Interface edits in a nanobody designed against a Thermodesulfobacteriota acyl-CoA thioesterase

Target, the acyl-CoA thioesterase or possibly one domain of it: MPDPFVHRQKVRFRDTDCQGHVFNANYFAYFDDAVTDFLEARGVPYPLVTERGHDMVLVRAECDFRSAAVLGEELAIEVGVERFGRTSFTFVLRATETGSGRTVAEGREVYVVLDRTTGRPCPVPEYLKTALGG

Starting binder, a 121-residue nanobody: QVQLQESGGGLEQPGGSLRLSCATSGVDFSSNFFGWYRQAPGKQRELVATFNRRIKNIYADFVEGRFTISRDNAKNTVYLQMNGLRPEDTAVYYCHALSVDDEDVDAVEYWGQGTQVTVSS

Predicted starting complex, target first:
Amino acid sequence: MPDPFVHRQKVRFRDTDCQGHVFNANYFAYFDDAVTDFLEARGVPYPLVTERGHDMVLVRAECDFRSAAVLGEELAIEVGVERFGRTSFTFVLRATETGSGRTVAEGREVYVVLDRTTGRPCPVPEYLKTALGG
Amino acid sequence: QVQLQESGGGLEQPGGSLRLSCATSGVDFSSNFFGWYRQAPGKQRELVATFNRRIKNIYADFVEGRFTISRDNAKNTVYLQMNGLRPEDTAVYYCHALSVDDEDVDAVEYWGQGTQVTVSS
Repeated sequence: MPDPFVHRQKVRFRDTDCQGHVFNANYFAYFDDAVTDFLEARGVPYPLVTERGHDMVLVRAECDFRSAAVLGEELAIEVGVERFGRTSFTFVLRATETGSGRTVAEGREVYVVLDRTTGRPCPVPEYLKTALGG
Repeated sequence: QVQLQESGGGLEQPGGSLRLSCATSGVDFSSNFFGWYRQAPGKQRELVATFNRRIKNIYADFVEGRFTISRDNAKNTVYLQMNGLRPEDTAVYYCHALSVDDEDVDAVEYWGQGTQVTVSS
């Protein structure tokens, strides 16, 4: 497997509830940012995928909340590709708190590739598969 | 069971308006990708409009700003507002939902039964 990509995320005040914990839903926003940065780091930012005539759409997202993260903490969000399907691929994400090393959240996100002209699923193109480590 | 039920089609004059509705059930509305397609007699089914959760909605070139896709999450309903109707818009319009199979390998597409839109010439 290629070296894991790591996105660093500071917990900001607006991410937390009145008890100082990150709202569960905001982990999906953190994951979206991590995936976006991962794609850019791998040379396939969204604009390039669009230019090549494709879209990537998130069709399933799951998150396990293992421990709370609080204001002032920093998360290291590791992004990898678990597998490629025919028209899909799956990201796995693991958020750890950098100071303690504790696992905060774990996620899985399934994307489908679309042909932009038809709006219909198509096979994962080779340029994308290669860039993501297929 | 995933079900998509279109309504709101009918006969209209050129320049008229229609609003198509797609009631959805058996699918996680907030997580699914939805769109509208159409098929005229003797033609291939073609994209009209899609939602994209992360970027702006996509419209076919022939829409030319006349149609708007929208959603009501509380009602689990997707809409297509059709303005400036033309005879060439005559087709069966289908609601479409996109998911993935249980093993996350292949996309799974769901289609409604369609609603007829007829624009007189």

Numbering runs sequentially along each chain, with no antibody scheme. The target site centred on a hydrophobic patch formed by the strand residues Val57, Val59, Val110, Val112, Leu114 and Pro121. Around it lay the basic Arg60, Arg83, Arg86, Arg116 and Arg120, the acidic Asp55, and a polar cluster of Asp32, Thr36, Tyr46 and Tyr111. The starting binder reached that cluster with CDR2 and made most of its other contacts through CDR3.

All structures and effects on binding were computed, and none was measured. Each trial edited the template, meaning the best binder up to that point, and was compared with it. Edits were carried forward only where stated.

Trial 1 made D106E in CDR3, where the aspartate formed a salt bridge with target Arg86. With this edit, the binder was predicted to grip the target about as well as before. The glutamate lay against target Gly85 and Arg86 and hydrogen-bonded to the latter's backbone, which perhaps offset the lost bridge.

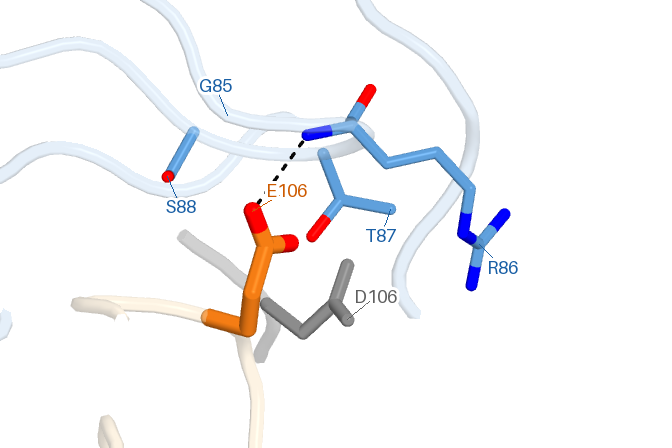
D106E beside target Gly85 to Ser88, with the old side chain in gray, the new one in orange and target residues in blue. Each close-up shows one of several predicted models, with close polar atoms joined by dashes; the discussion ignores those that don't recur across predictions.

Trial 2 made D104T, replacing a CDR3 aspartate that paired with target Arg60 and Arg108 and also contacted Ser88 and Val110. Predicted engagement was comparable to the template's. The threonine offered only a backbone hydrogen bond to target Arg83, but binder Asp102 took up the pairing with target Arg60 and may have compensated.

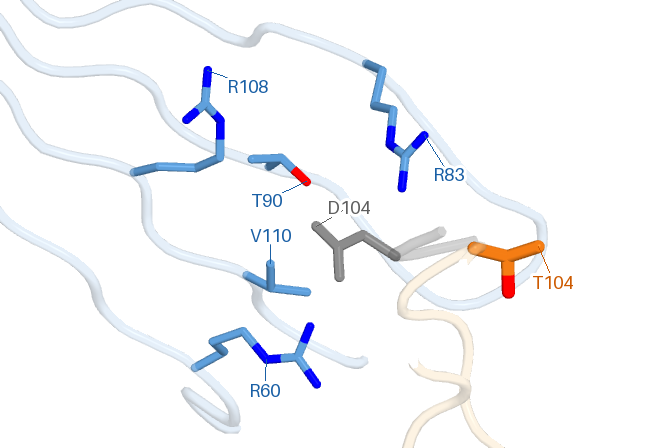
D104T with target Arg60, Arg83, Arg108 and Val110.

Trial 3 combined R54G, S99F, D102E and V105A. Binder Arg54 formed a salt bridge with target Asp32 and hydrogen bonds across the polar cluster, while binder Val105 contacted target Gly85, Arg86 and Ser88. The other two residues made little or no contact. The set was a large setback for predicted binding. Neither the glycine nor the phenylalanine held a stable contact, and binder Asp104 lost its salt bridges. Vacating the polar cluster was a plausible cause, though not an isolated one.

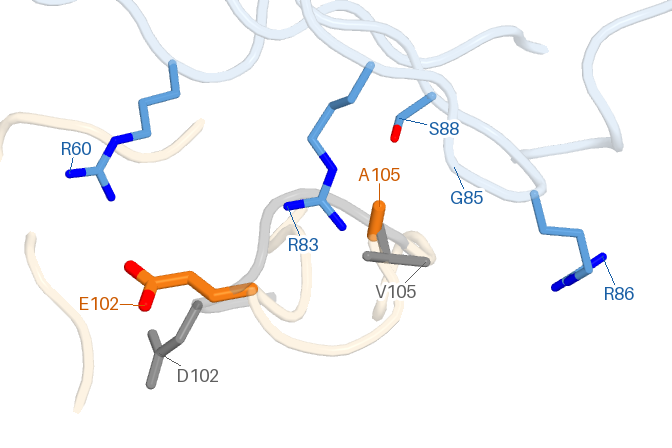
V105A and D102E with target Arg60, Arg83, Arg86 and Ser88.

Trial 4 paired V105F with E109D. The valine had bonded through its backbone to target Arg86 and Ser88, and the glutamate had formed a salt bridge with target Arg120 while resting on Pro121. The predictions showed a large loss of binding. The variant could not be placed reliably on the target, so crowding by the ring and the shorter reach of aspartate remained conjectures.

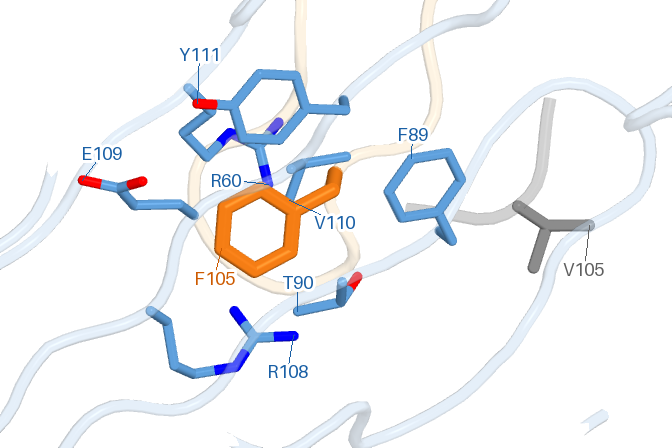
V105F, superimposed on the template's pose, near target Arg60, Thr90, Arg108 and Val110.

Trial 5 made V105L alone, at the same valine beside target Gly85, Arg86 and Ser88. Predicted engagement persisted essentially unchanged. Leucine kept the backbone bond to target Ser88 and exchanged the other contacts for one with Arg83, apparently an even trade.

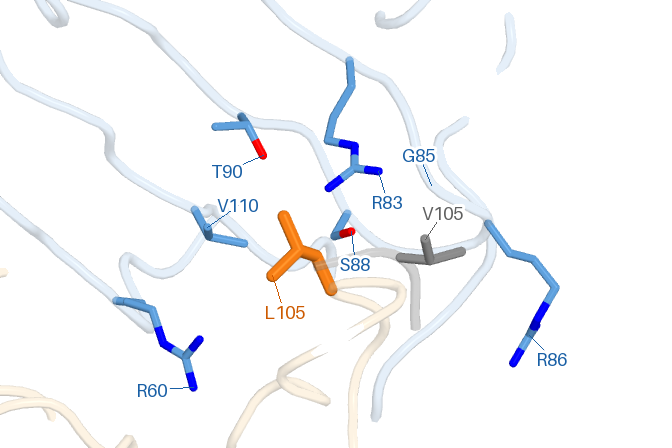
V105L with target Arg83, Gly85, Arg86 and Ser88.

Trial 6 altered CDR2 with N52D, R53L, R54L and I55L. Binder Arg54 occupied the polar cluster, whereas its three neighbours only grazed the target. Predicted binding dropped sharply. No dependable model of the complex emerged, but the result was consistent with a need for the arginine.

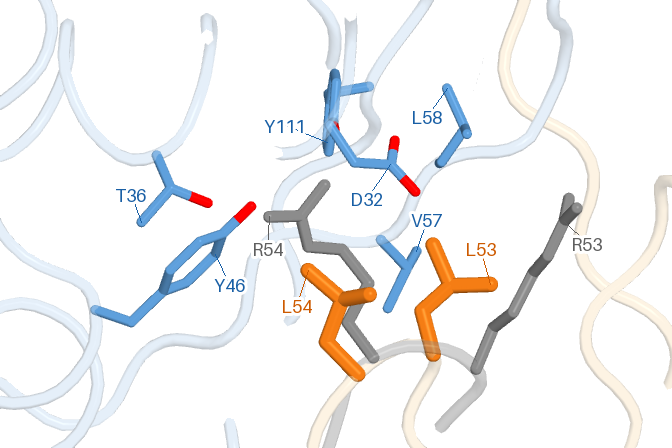
R54L and R53L, superimposed on the template's pose, near target Asp32, Tyr46, Leu58 and Tyr111.

Trial 7 combined F33I, I58R, L98I and D106E. Binder Phe33 rested on target Val57 and Leu114, and binder Leu98 on target Val59, Val112 and Pro121. Binder Ile58 brushed target Asp55 and Arg116, and binder Asp106 paired with target Arg86. With these edits, the binder was predicted to grip better, and it became the template. The new arginine formed a salt bridge with target Asp55 and a hydrogen bond to the Arg116 backbone, despite that residue's like charge. Binder Ile33 met target Val57 and Val59, binder Ile98 retained target Pro121, and the glutamate kept the Arg86 bridge. The arginine's bonds may have driven the gain, but no variant tested it alone.

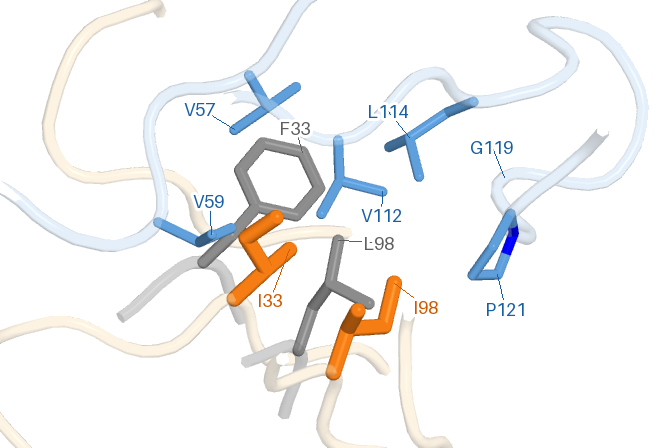
L98I and F33I with target Val57, Val59, Val112, Leu114 and Pro121.

Trial 8 paired S31N in CDR1 with V105L. The serine skimmed target Val59, and the valine now held only a backbone hydrogen bond to target Ser88. Predicted engagement improved, and both edits were carried forward. The asparagine stayed peripheral, while the leucine lay against target Arg83 and Val110 and binder Glu106 gained hydrogen bonds to target Thr87. CDR3 may have seated better, although V105L had been neutral earlier, so either the new background or S31N presumably mattered.

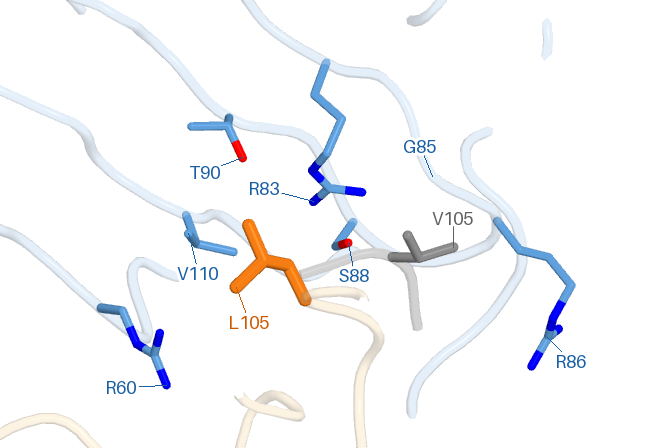
V105L with target Arg83, Ser88, Thr90 and Val110.

Trial 9 combined N52P, R54L, D102L and E106D. The old residues had, respectively, touched target Val57, paired with Asp32, paired with Arg60, and engaged Arg83 and the Gly85 to Thr87 loop. Introduced together, the edits were a setback for predicted binding. The salt bridges to target Asp32, Arg60 and Arg83 disappeared, suggesting a cost from lost charge pairing that could not be assigned to one edit.

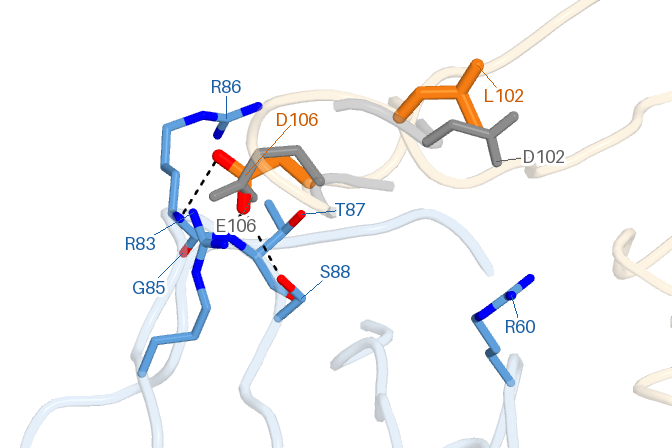
E106D and D102L with target Arg60, Arg83 and Gly85 to Ser88.

Trial 10 altered CDR3 with D101A, L105I, A107G and E109S. The aspartate had made glancing contact with target Arg60, and the leucine had met target Arg83, Ser88 and Val110. The alanine had contacted target Thr87, Val112 and Pro121, and the glutamate target Arg120 and Pro121. The result was a large predicted loss. The variant's placement was too uncertain for contacts to explain it, though glycine may have loosened the loop and serine could not supply a salt bridge.

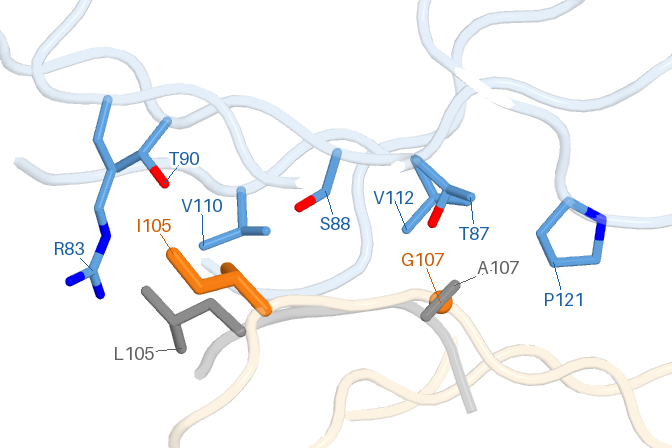
L105I and A107G with target Arg83, Thr87, Val110, Val112 and Pro121.

Trial 11 paired R54V with E106Q, at residues that formed salt bridges with target Asp32 and Arg83, respectively. Predicted engagement waned. The valine scarcely reached target Leu58, and the glutamine kept contact only with target Arg86. Both edits removed a charge that complemented the target, and either could have been responsible.

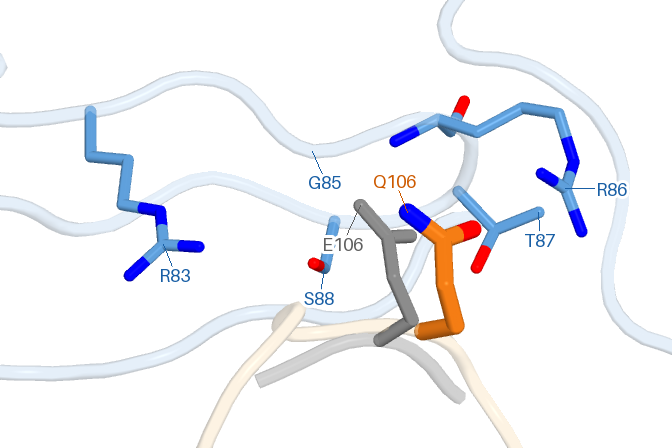
E106Q with target Arg83 and Gly85 to Ser88.

Trial 12 made E109P, where the glutamate lay along target Arg120 and Pro121 and paired with the arginine. Predicted binding fell steeply. Proline made no lasting contact, and the binder's framework Arg45 came close to the like-charged target Arg120. The acid probably served to balance that charge, although proline may also have distorted the CDR3 backbone.

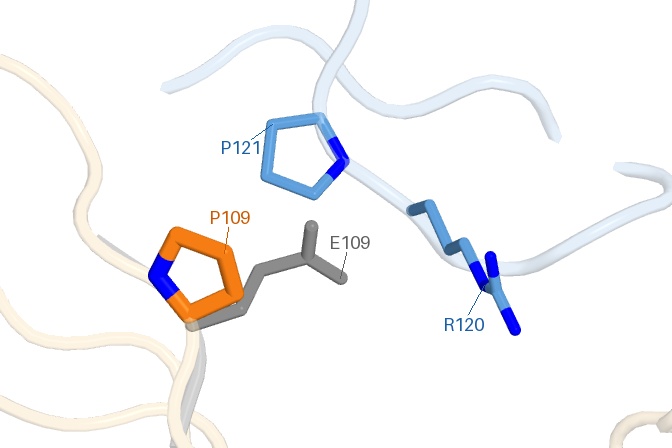
E109P with target Arg120 and Pro121.

Trial 13 combined N52P, R54L, I98V and D104T. The old residues had touched, in order, target Val57, Asp32 and Leu58, Pro121, and, faintly, Arg83. With these edits, the binder was expected to grip less well. Contacts at the two CDR3 positions were unchanged, but the leucine could not pair with target Asp32 and the proline hardly met Val57, which pointed tentatively to CDR2.

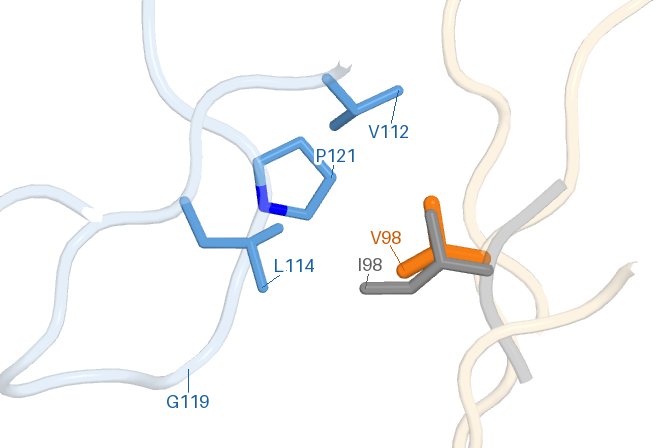
I98V with target Val112, Leu114, Gly119 and Pro121.

Trial 14 paired L105Y with E109D. The leucine side chain had rested on target Arg83 and Val110, and the glutamate on target Arg120 and Pro121. Modelled engagement was reduced relative to the template. Tyrosine exchanged target Arg83 for Arg60, while aspartate kept the Arg120 salt bridge without the close packing. A bulkier ring, a shorter acid or both may have spoiled the fit.

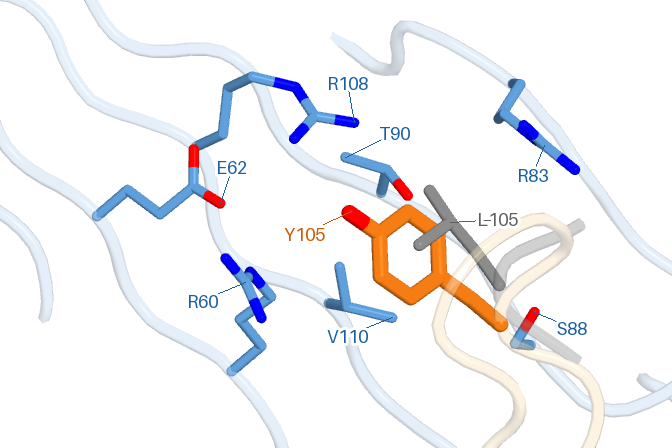
L105Y with target Arg60, Arg83, Ser88 and Val110.

Trial 15 made N32T in CDR1, where the asparagine only brushed target Val59. The edit was an improvement for predicted binding and entered the template. Threonine touched the target just as lightly, so its own contacts did not explain the gain. However, binder Asn31 now met target Arg60 and hydrogen-bonded to the Ala61 backbone, and binder Arg53 settled on target Leu58, while some contacts with target Val57 and Thr118 lapsed. The branched side chain may have acted indirectly by reshaping CDR1.

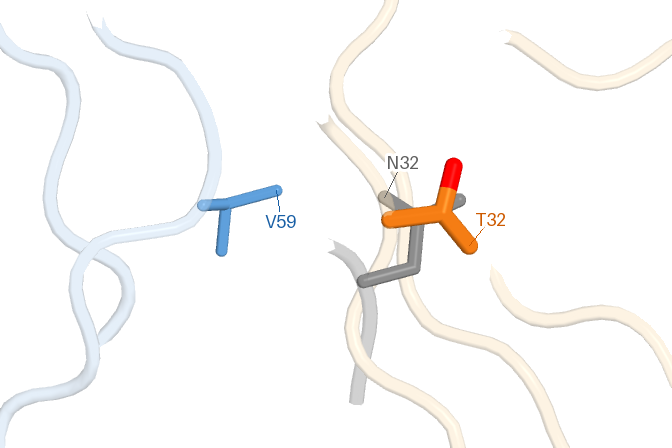
N32T beside target Val59.

Trial 16 paired V100F with L105W. The valine had sat against target Val59, Arg60 and Val110, and the leucine against target Arg83 and Val110. The predictions indicated a large loss of binding. Both rings found contacts, but binder position 105 lost its backbone bond to target Ser88, and binder Asn31 lost its hold on target Arg60 and Ala61. The added bulk probably displaced the loops.

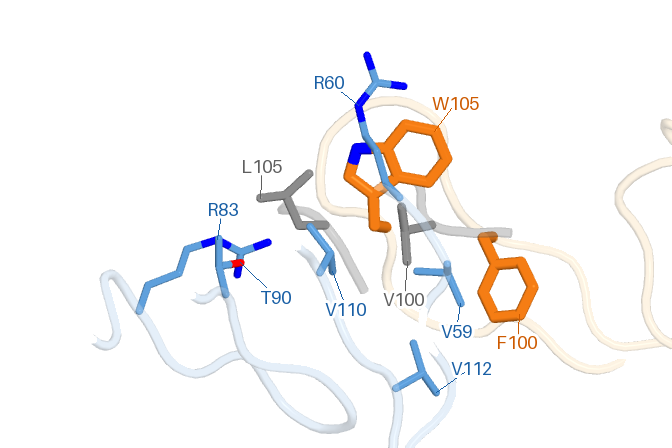
L105W and V100F with target Val59, Arg60, Arg83, Val110 and Val112.

Trial 17 made R54H, where the arginine paired with target Asp32 and hydrogen-bonded to Thr36, Tyr46 and Tyr111. Predicted engagement weakened. Histidine only grazed target Leu58 and Tyr111, and binder Asn31 again lost contacts. This single edit supported the inference that the polar cluster called for a long, positively charged side chain, which glycine, leucine and valine had also failed to supply.

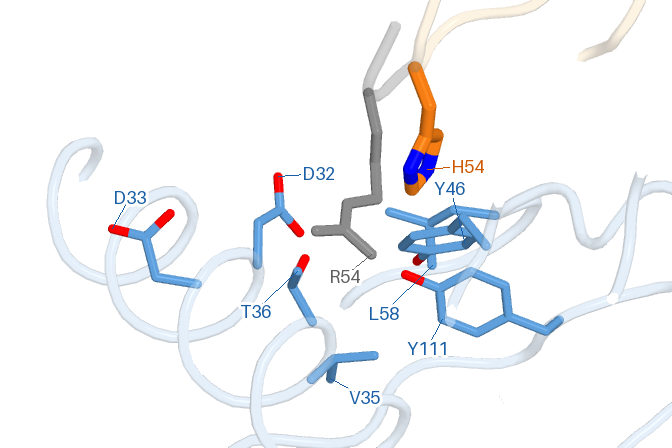
R54H with target Asp32, Thr36, Tyr46, Leu58 and Tyr111.

Trial 18 combined N31V, R58I, D102L and E106D. The asparagine had bonded to the backbone of target Ala61, and the other three had paired with target Asp55, Arg60 and Arg83, respectively. Predicted binding dropped far below the template's. All those interactions were lost, and the aspartate's new hydrogen bonds to target Ser88 apparently could not make up for them.

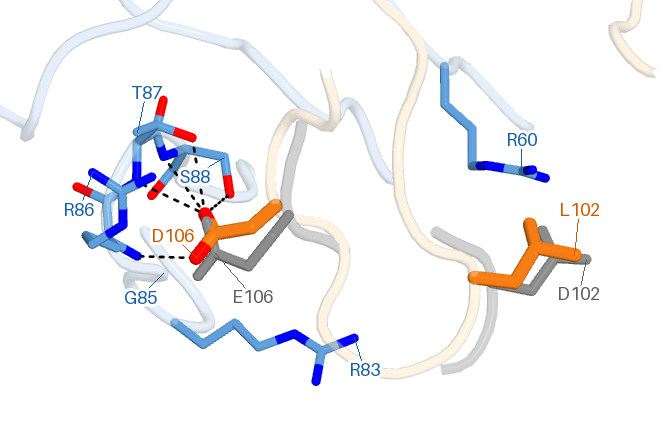
E106D and D102L near target Arg60, Arg83, Thr87 and Ser88.

The best design overall came from trial 15 and carried S31N, N32T, F33I, I58R, L98I, V105L and D106E. It was predicted to bind far better than the starting nanobody, and its interface was modelled with confidence.

Final sequence: QVQLQESGGGLEQPGGSLRLSCATSGVDFSNTIFGWYRQAPGKQRELVATFNRRIKNRYADFVEGRFTISRDNAKNTVYLQMNGLRPEDTAVYYCHAISVDDEDLEAVEYWGQGTQVTVSS

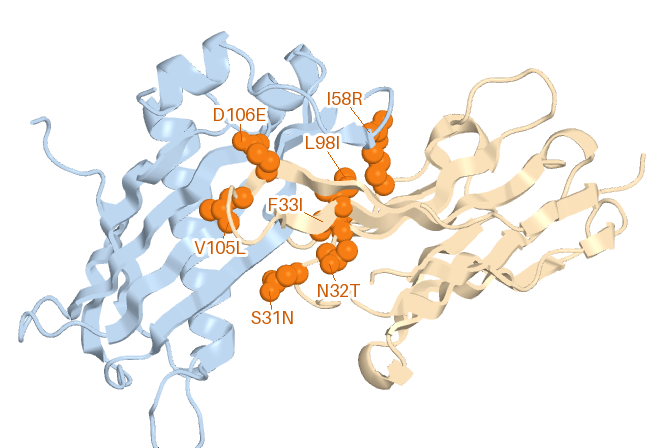
The whole final complex, with the target in pale blue, the binder in pale orange and side chains that differ from the start as orange spheres.

The predictions favored a binder that matched the charges around the target's hydrophobic patch. Single edits gave the clearest support to binder Arg54, facing target Asp32 and its polar neighbours, and binder Glu109, facing target Arg120. Combined edits gave weaker support to binder Arg58 opposite target Asp55, an acid at binder position 102 opposite target Arg60, and binder Glu106 opposite target Arg83 and the adjoining loop.

Over the patch itself, the favored design used modest aliphatic side chains, namely binder Ile33, Ile98, Val100, Leu105 and Ala107, with the CDR3 backbone close enough to hydrogen-bond to target Thr87 and Ser88. Binder Thr32 was favored despite little direct contact, possibly because it positioned Asn31. The binder's framework Tyr37 and Trp111 also lay against target Arg120 but were never varied. The changes to avoid, according to the predictions, were short or uncharged residues at binder position 54 and proline at 109. Less certainly, because they came with other edits, the same held for aromatic rings at 100 or 105, shorter side chains at 109, and hydrophobic replacements for the other residues that formed salt bridges.